# Minibinder replacements against an EthD domain-containing protein

Target, an EthD domain-containing protein from Actinomycetes: MPKLIGLFHRKDGLSAAEFRDYYENHHAPFAMSHFAHLFASYTRNYVDAPYADDGAPSHHDGVDVVTEIVFHDESAMHEMFAMAEQDPSLRGAIAADEAAFMNREANRILLVTDHESSAGPGPAEY

Starting minibinder, 82 residues: SDEEEEQRERVVRILRRIIEHRIKRLERELDEDPDDEEAQEELKELKKLMKRFDEIVKNYDDDKEAFEDYSDFLLNYFFRFL

Co-folded model of the target and the binder:
Amino acid sequence: MPKLIGLFHRKDGLSAAEFRDYYENHHAPFAMSHFAHLFASYTRNYVDAPYADDGAPSHHDGVDVVTEIVFHDESAMHEMFAMAEQDPSLRGAIAADEAAFMNREANRILLVTDHESSAGPGPAEY
Amino acid sequence: SDEEEEQRERVVRILRRIIEHRIKRLERELDEDPDDEEAQEELKELKKLMKRFDEIVKNYDDDKEAFEDYSDFLLNYFFRFL
Repeated sequence: MPKLIGLFHRKDGLSAAEFRDYYENHHAPFAMSHFAHLFASYTRNYVDAPYADDGAPSHHDGVDVVTEIVFHDESAMHEMFAMAEQDPSLRGAIAADEAAFMNREANRILLVTDHESSAGPGPAEY
Repeated sequence: SDEEEEQRERVVRILRRIIEHRIKRLERELDEDPDDEEAQEELKELKKLMKRFDEIVKNYDDDKEAFEDYSDFLLNYFFRFL
């Protein structure tokens, strides 16, 4: 199952909370309304803010969220791309919604192959 | 290694399909409006991108870093709508 990783950065002037609220309440629902049938999973991992040496929060090289999208297969990934390519209105709406809360110039997309270890049984229930 | 070859082939397959799809879209738009200068220029650029990708893929064993860098560039060029 193909997996994309997005390393995304908040738009200048947004707090981390404002960024998360927009992604969770506007952008993610927008993406799901068009593409949910193509996703096997859709995960946003918001980076907790560590400290920096000068006392300012570190953003791990400015990354604010690690987004994961797992597609059902390569055809599902291609269909998401094709839907945006075939529909200028959809393509424009996606770009505008991203521009509302992301620094798109800093964003990176990774195509990954994931490797998973078997999970342990976990702590025994008492 | 066999795993390295499989990963390379997967990346090539995905990126070629994406580039070809946009090329086909632009060709259809130019059939409807042959005087669309933006579409003409974008089509020309995409054909250059594909030709360079094919050369980099052909020379993979000589310069694997070029393949990694160009594949990363192409992926981000096309998937900015996520």

The site combines the target's helical stretch from Glu74 to Gln86 with its strand from Arg108 to Val112 and nearby loops. Binder helix 1 lies mainly along the helical stretch, helix 3 meets the strand, and the C-terminal loop reaches toward target Met80, Ile94 and Arg104.

All structures and binding effects here are computed, not measured. Each mutant is compared with the parent sequence, meaning the best design up to that point.

## 1. R10H

Following R10H, predicted affinity for the target decreases relative to the parent sequence. Arg10, in binder helix 1, hydrogen bonds to target Thr113. Histidine gives up that partner and instead touches and hydrogen bonds to target Glu74, while the binder's Phe81 loses contact with the target's Phe81. The shorter side chain probably cannot reach the end of the strand. Arg10 stays.

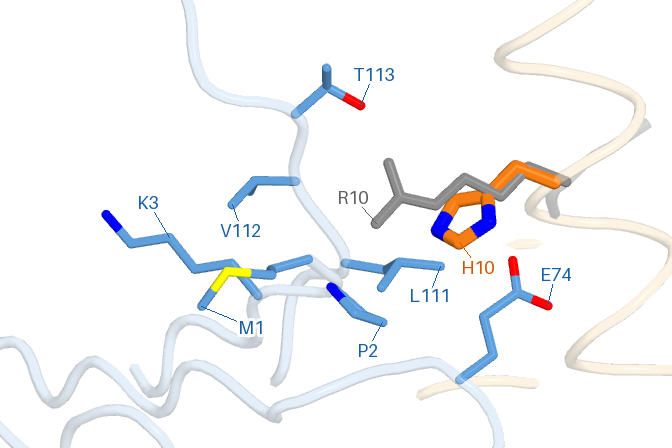
R10H near target Glu74, Leu111 and Thr113, with the old side chain in gray, the new one in orange and target residues in blue. In every panel, a dashed line is a polar contact in that particular model; the text follows the consensus of the predictions, so the two can differ.

## 2. R80Q

When R80Q is introduced into the parent sequence, predicted binding improves. This binder loop residue hydrogen bonds to target Arg104 through its backbone both before and after, so the benefit may come from removing a positive charge near that arginine. Elsewhere, binder Arg17 gains a hydrogen bond to target Ser75, and binder His21 switches its hydrogen bond from target Gln86 to His78. R80Q is carried forward.

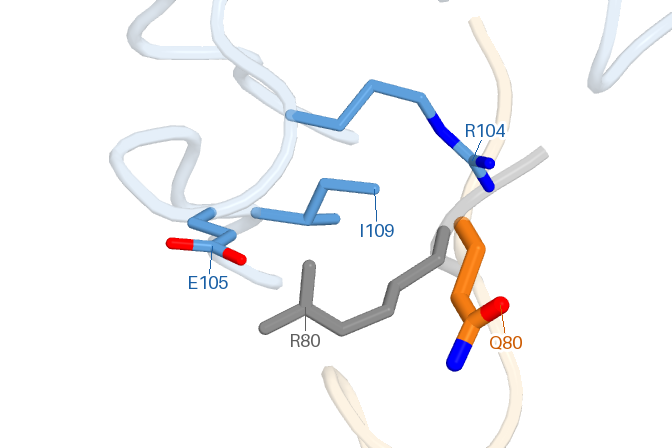
R80Q with target Arg104, Glu105 and Ile109.

## 3. R17E/Q80K

For R17E/Q80K, modelled binding deteriorates sharply versus the parent sequence. In binder helix 1, Arg17 rests against target His78 and hydrogen bonds to Ser75. Glutamate does neither and puts a negative charge near target Glu74. Binder Lys80 keeps the backbone bond to target Arg104 but restores a positive charge there. Repulsion at either position could contribute, and both replacements are dropped.

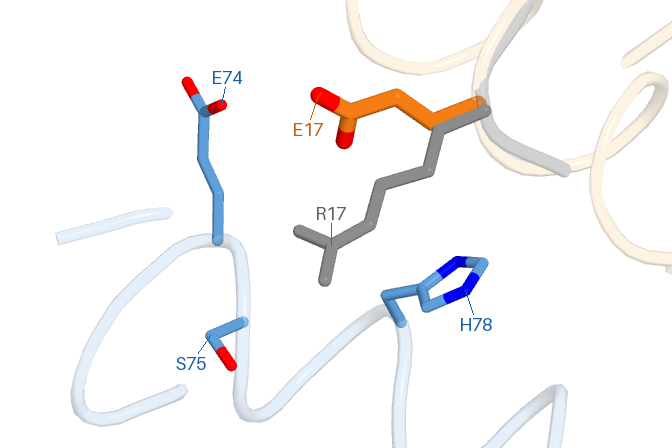
R17E with target Glu74, Ser75 and His78.

## 4. D72Y

D72Y is predicted to bind worse than the parent sequence. Asp72, in binder helix 3, forms a salt bridge with target Arg108. Tyrosine hydrogen bonds to that arginine and lies against both it and target Leu110, but the charge pairing is gone. Binder His21 also loses contact with target His78. The added surface apparently does not repay these losses, so Asp72 stays.

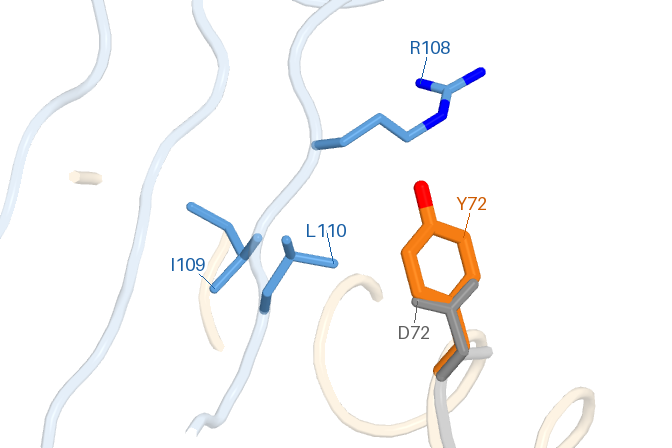
D72Y with target Arg108, Ile109 and Leu110.

## 5. L75E

With L75E, predicted binding weakens greatly. Leu75, in binder helix 3, sits against Ile109, Leu110 and Leu111 of the target strand. The mutant has no reliably placed complex, so its contacts cannot be described. A likely cause is the cost of stripping water from a carboxylate to bury it against hydrophobic side chains. Leu75 is retained.

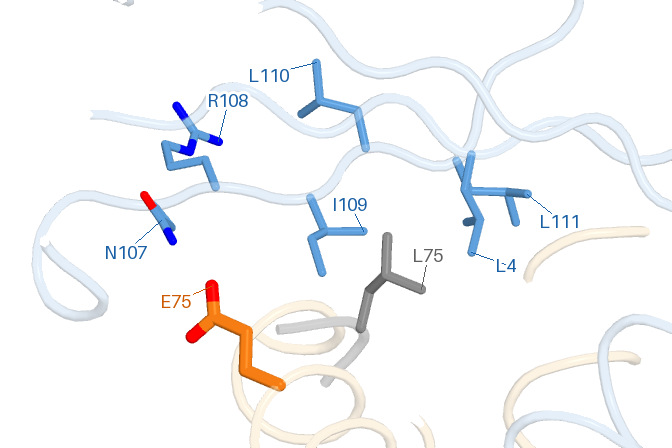
L75E, with the mutant laid onto the parent's pose beside target Ile109, Leu110 and Leu111.

## 6. E3Y/L82Q

Introducing E3Y/L82Q is expected to lower binding to the target. Near the start of binder helix 1, Tyr3 keeps the hydrogen bond that Glu3 makes to target His115 and adds close contact with it. At the C terminus, binder Leu82 nestles among target Leu4, Phe8, Ile69 and Ile109, whereas glutamine only grazes target Arg104. Losing that hydrophobic contact is the more obvious suspect, though the replacements are not tested separately. Neither is kept.

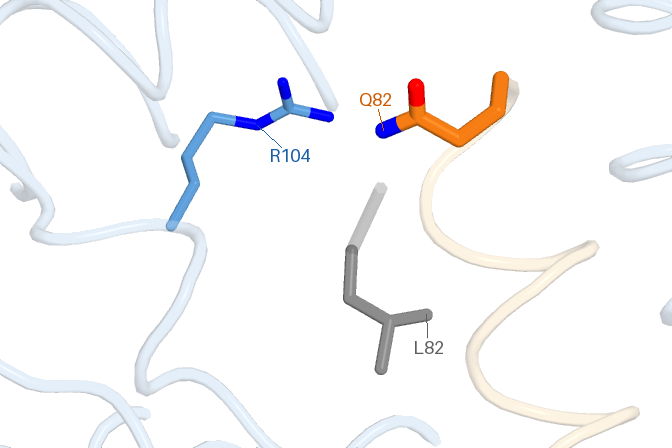
L82Q near target Arg104, with the old binder laid onto the new pose.

## 7. I14T

Following I14T, computed affinity decreases relative to the parent sequence. Ile14, in binder helix 1, contacts target Glu74, Met77 and Leu111, spanning helix and strand. Threonine touches target Met77 and His78 and no longer reaches the strand. A smaller, more polar side chain probably fills this space less well, and a new salt bridge from binder Arg10 to target Glu74 does not rescue the mutant. Ile14 stays.

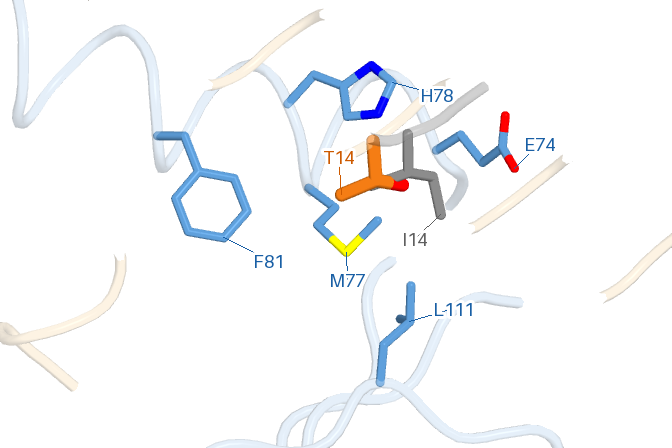
I14T with target Glu74, Met77, His78 and Leu111.

## 8. Q7E/F81K

When Q7E/F81K is introduced, modelled binding is weakened. Gln7, in binder helix 1, lies against target Thr113, while glutamate only brushes Thr113 and His115. In the binder loop, Phe81 covers a hydrophobic patch of target Met80, Ala84 and Ile94. Lysine leaves that patch and makes only marginal contact with target Arg91. Both positions lose contact, so neither can be singled out, and the parent is unchanged.

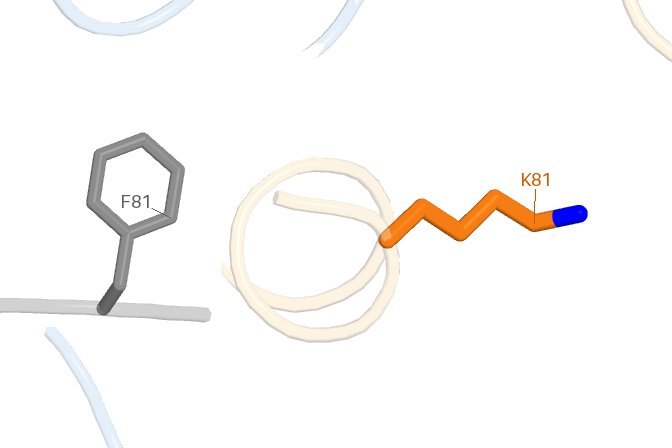
F81K, with the old binder laid onto the new pose and no target residue close enough to be drawn.

## 9. R13K/F81Y

For R13K/F81Y, predicted binding deteriorates steeply versus the parent sequence. Arg13, in binder helix 1, forms a salt bridge with target Glu74, but lysine finds no consistent partner despite having the same charge. Binder Tyr81 keeps the contacts with target Met80, Ala84 and Ile94 and adds target Phe81. The lost salt bridge may be responsible, as may a hydroxyl brought into a hydrophobic patch. Both replacements are discarded.

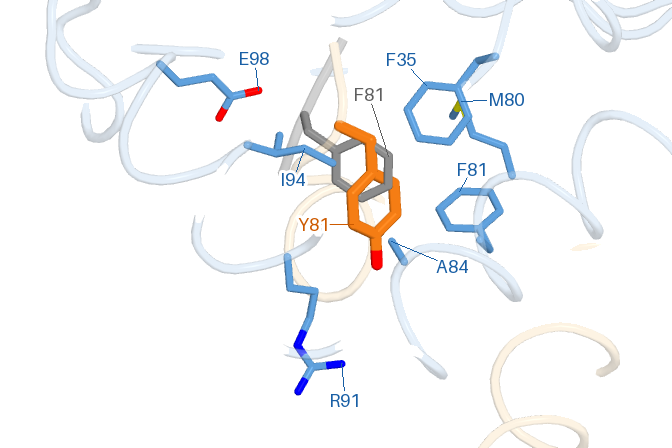
F81Y with target Met80, Phe81, Ala84 and Ile94.

## 10. I18M/Y77F

I18M/Y77F is predicted to bind better than the parent sequence. In binder helix 1, Met18 lies against target Phe81 just as isoleucine does. Binder position 77, in helix 3, has no lasting target contact as either tyrosine or phenylalanine. The contacts do not explain the gain, though flexible methionine might fit the ring better, or Phe77 might help within the binder. Both replacements are carried forward.

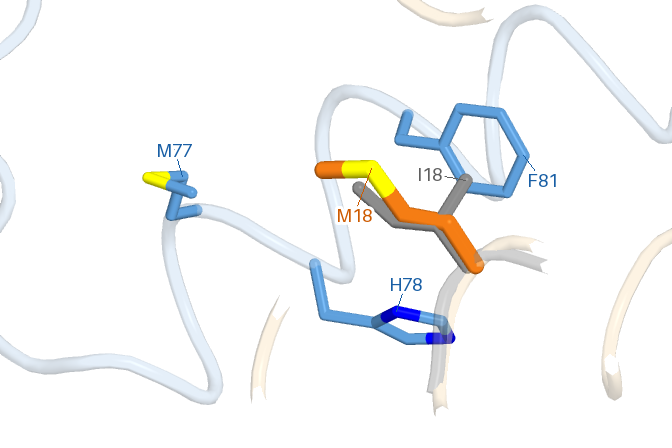
I18M with target Met77, His78 and Phe81.

## 11. H21R/N76Y

With H21R/N76Y, predicted binding weakens drastically. His21, in binder helix 1, fits among target His78, Phe81, Ala82, Glu85 and Gln86 and hydrogen bonds to His78. Asn76, in binder helix 3, hydrogen bonds to the backbone of target Ile109. The mutant cannot be placed on the target with confidence. Either larger side chain might crowd a close-fitting spot, and neither is adopted.

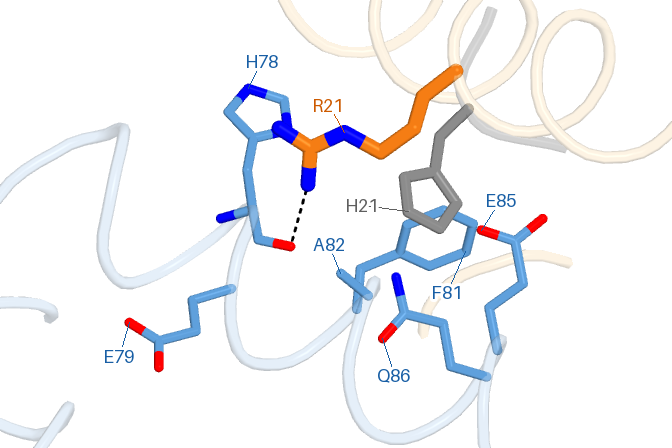
H21R with target His78, Phe81, Ala82, Glu85 and Gln86.

## 12. R22S

Introducing R22S is expected to raise binding to the target. Arg22, in binder helix 1, forms a salt bridge with target Glu85, and serine makes a hydrogen bond to it instead. Binder His21 now hydrogen bonds to Glu85 too, and binder Arg10 gains contact with target Leu111. Because binder Arg25 already pairs with Glu85, a neighboring arginine may be redundant, and a small polar residue may ease crowding. R22S is carried forward.

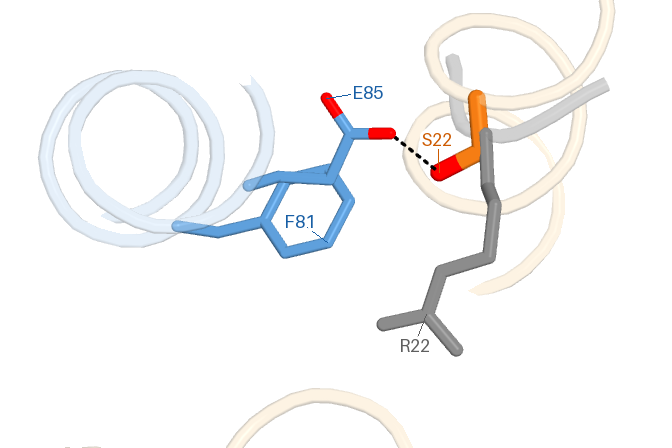
R22S with target Phe81 and Glu85.

## 13. F79Q

Following F79Q, predicted affinity decreases greatly relative to the parent sequence. Phe79, at the end of binder helix 3, fits among target Leu4, Met80, Phe81 and Ile109. Glutamine keeps only the Ile109 contact. The ring appears to fill a hydrophobic hollow between the target's helix and strands, which a slimmer, polar amide cannot do. Phe79 remains.

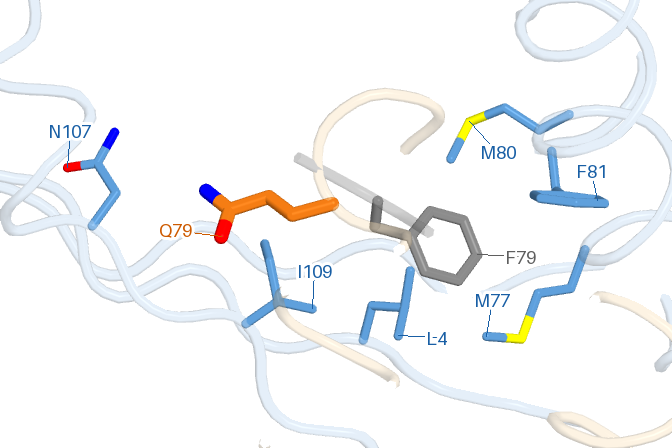
F79Q with target Leu4, Met80, Phe81 and Ile109.

## 14. N76D

When N76D is introduced into the parent sequence, computed binding is weakened. Aspartate at this position in binder helix 3 still hydrogen bonds to the backbone of target Ile109, but it loses its other contact with that residue, as does binder Leu75. A neutral amide, which can both donate and accept hydrogen bonds, probably suits the strand edge better than a carboxylate. Asn76 stays.

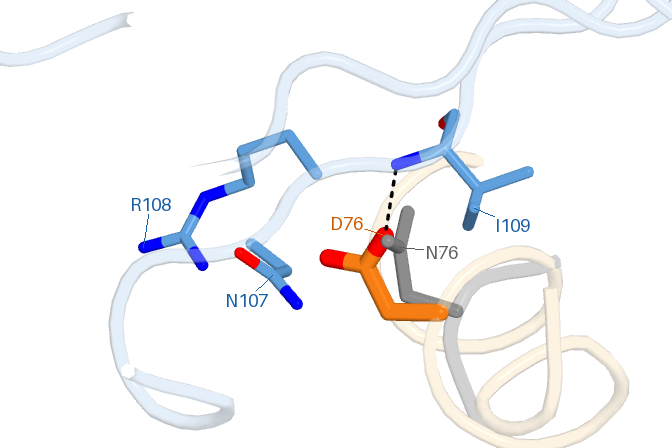
N76D with target Asn107, Arg108 and Ile109.

## 15. L75D/L82E

For L75D/L82E, modelled binding deteriorates severely versus the parent sequence. Binder Leu75 covers target Ile109, Leu110 and Leu111, and binder Leu82 now touches target Met80. With both made acidic, no dependable binding arrangement emerges. The result echoes L75E, so a charge at position 75 may be enough to explain it, leaving the effect of Glu82 unknown. Both leucines are retained.

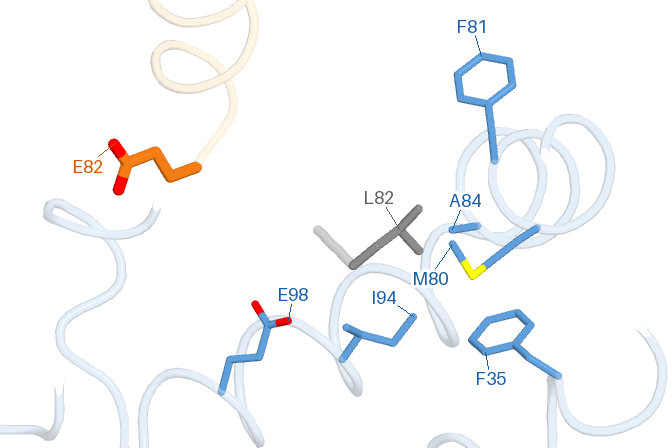
L82E, with the mutant laid onto the parent's pose beside target Met80, Phe81, Ile94 and Glu98.

## 16. R25I

R25I is predicted to bind far worse than the parent sequence. Arg25, in binder helix 1, lies against target Glu85 and Gln86 and forms a salt bridge with Glu85. Isoleucine touches the same residues but offers no charge, and the hydrogen bond from binder His21 to Glu85 also disappears. With serine at binder position 22, the replacement probably leaves Glu85 without a charged partner. Arg25 stays.

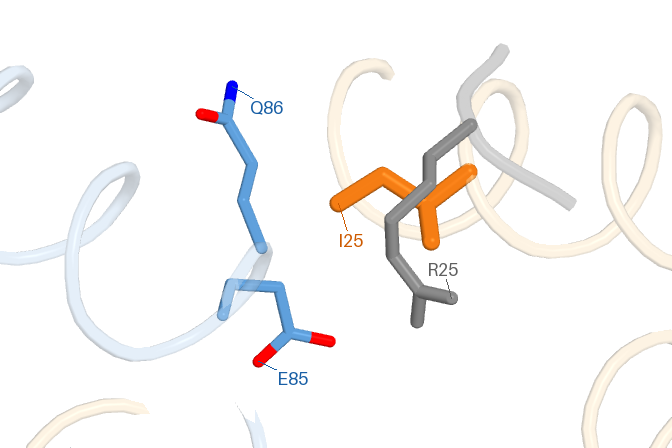
R25I with target Glu85 and Gln86.

## 17. M18F/F78L

With M18F/F78L, predicted binding holds roughly steady. In binder helix 1, Phe18 keeps methionine's contact with target Phe81 and also reaches target Met77 and His78. In binder helix 3, Leu78 touches target Phe81 as phenylalanine does, while binder Phe79 loses target Ile109. Both positions may accept varied hydrophobic residues, or the larger and smaller side chains may offset each other. The parent sequence is kept.

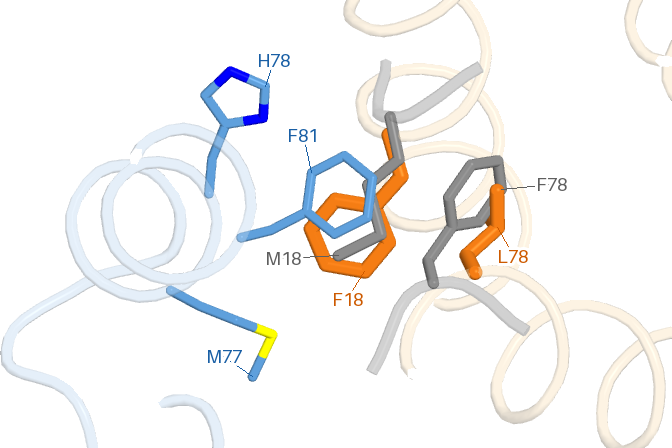
M18F/F78L with target Met77, His78 and Phe81.

## Final design

The best design carries I18M/R22S/Y77F/R80Q. It is predicted to bind far better than the starting minibinder, and its interface is modelled with confidence.

Final sequence: SDEEEEQRERVVRILRRMIEHSIKRLERELDEDPDDEEAQEELKELKKLMKRFDEIVKNYDDDKEAFEDYSDFLLNFFFQFL

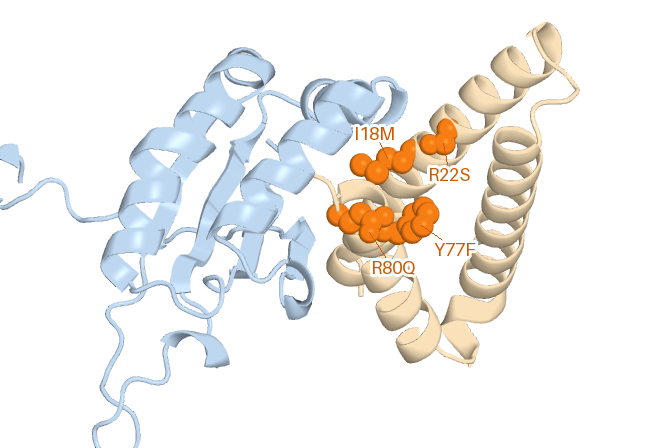
The whole final complex, with the target in pale blue, the binder in pale orange and side chains that differ from the start as orange spheres.

## What the target wants from a binder

The predictions favor a hydrophobic center: binder Leu75 on the target strand from Ile109 to Leu111, Phe79 between helix and strands, and Ile14 beside target Met77. Polar or charged replacements here lower predicted binding, most severely at 75 and 79. Binder positions 18 and 78 meet target Phe81 and appear to allow some choice of hydrophobic side chain. Binder Phe81 and Leu82 also seem best left hydrophobic, although they are changed only in paired mutants.

Around this center, the predictions favor specific polar partners: binder Arg25 for target Glu85, Asp72 for target Arg108, Arg10 for target Thr113, and neutral Asn76 for the backbone of target Ile109. Paired mutants give weaker support for keeping binder Arg13, Arg17 and His21 along the target helix. Arginine is not favored everywhere, as serine does better at binder position 22 and glutamine at 80.

The modelled results argue against acids facing the hydrophobic strand and, less firmly, against like charges near target Glu74 or Arg104. They also caution against trading the salt bridge at binder position 25 or 72 for uncharged contact.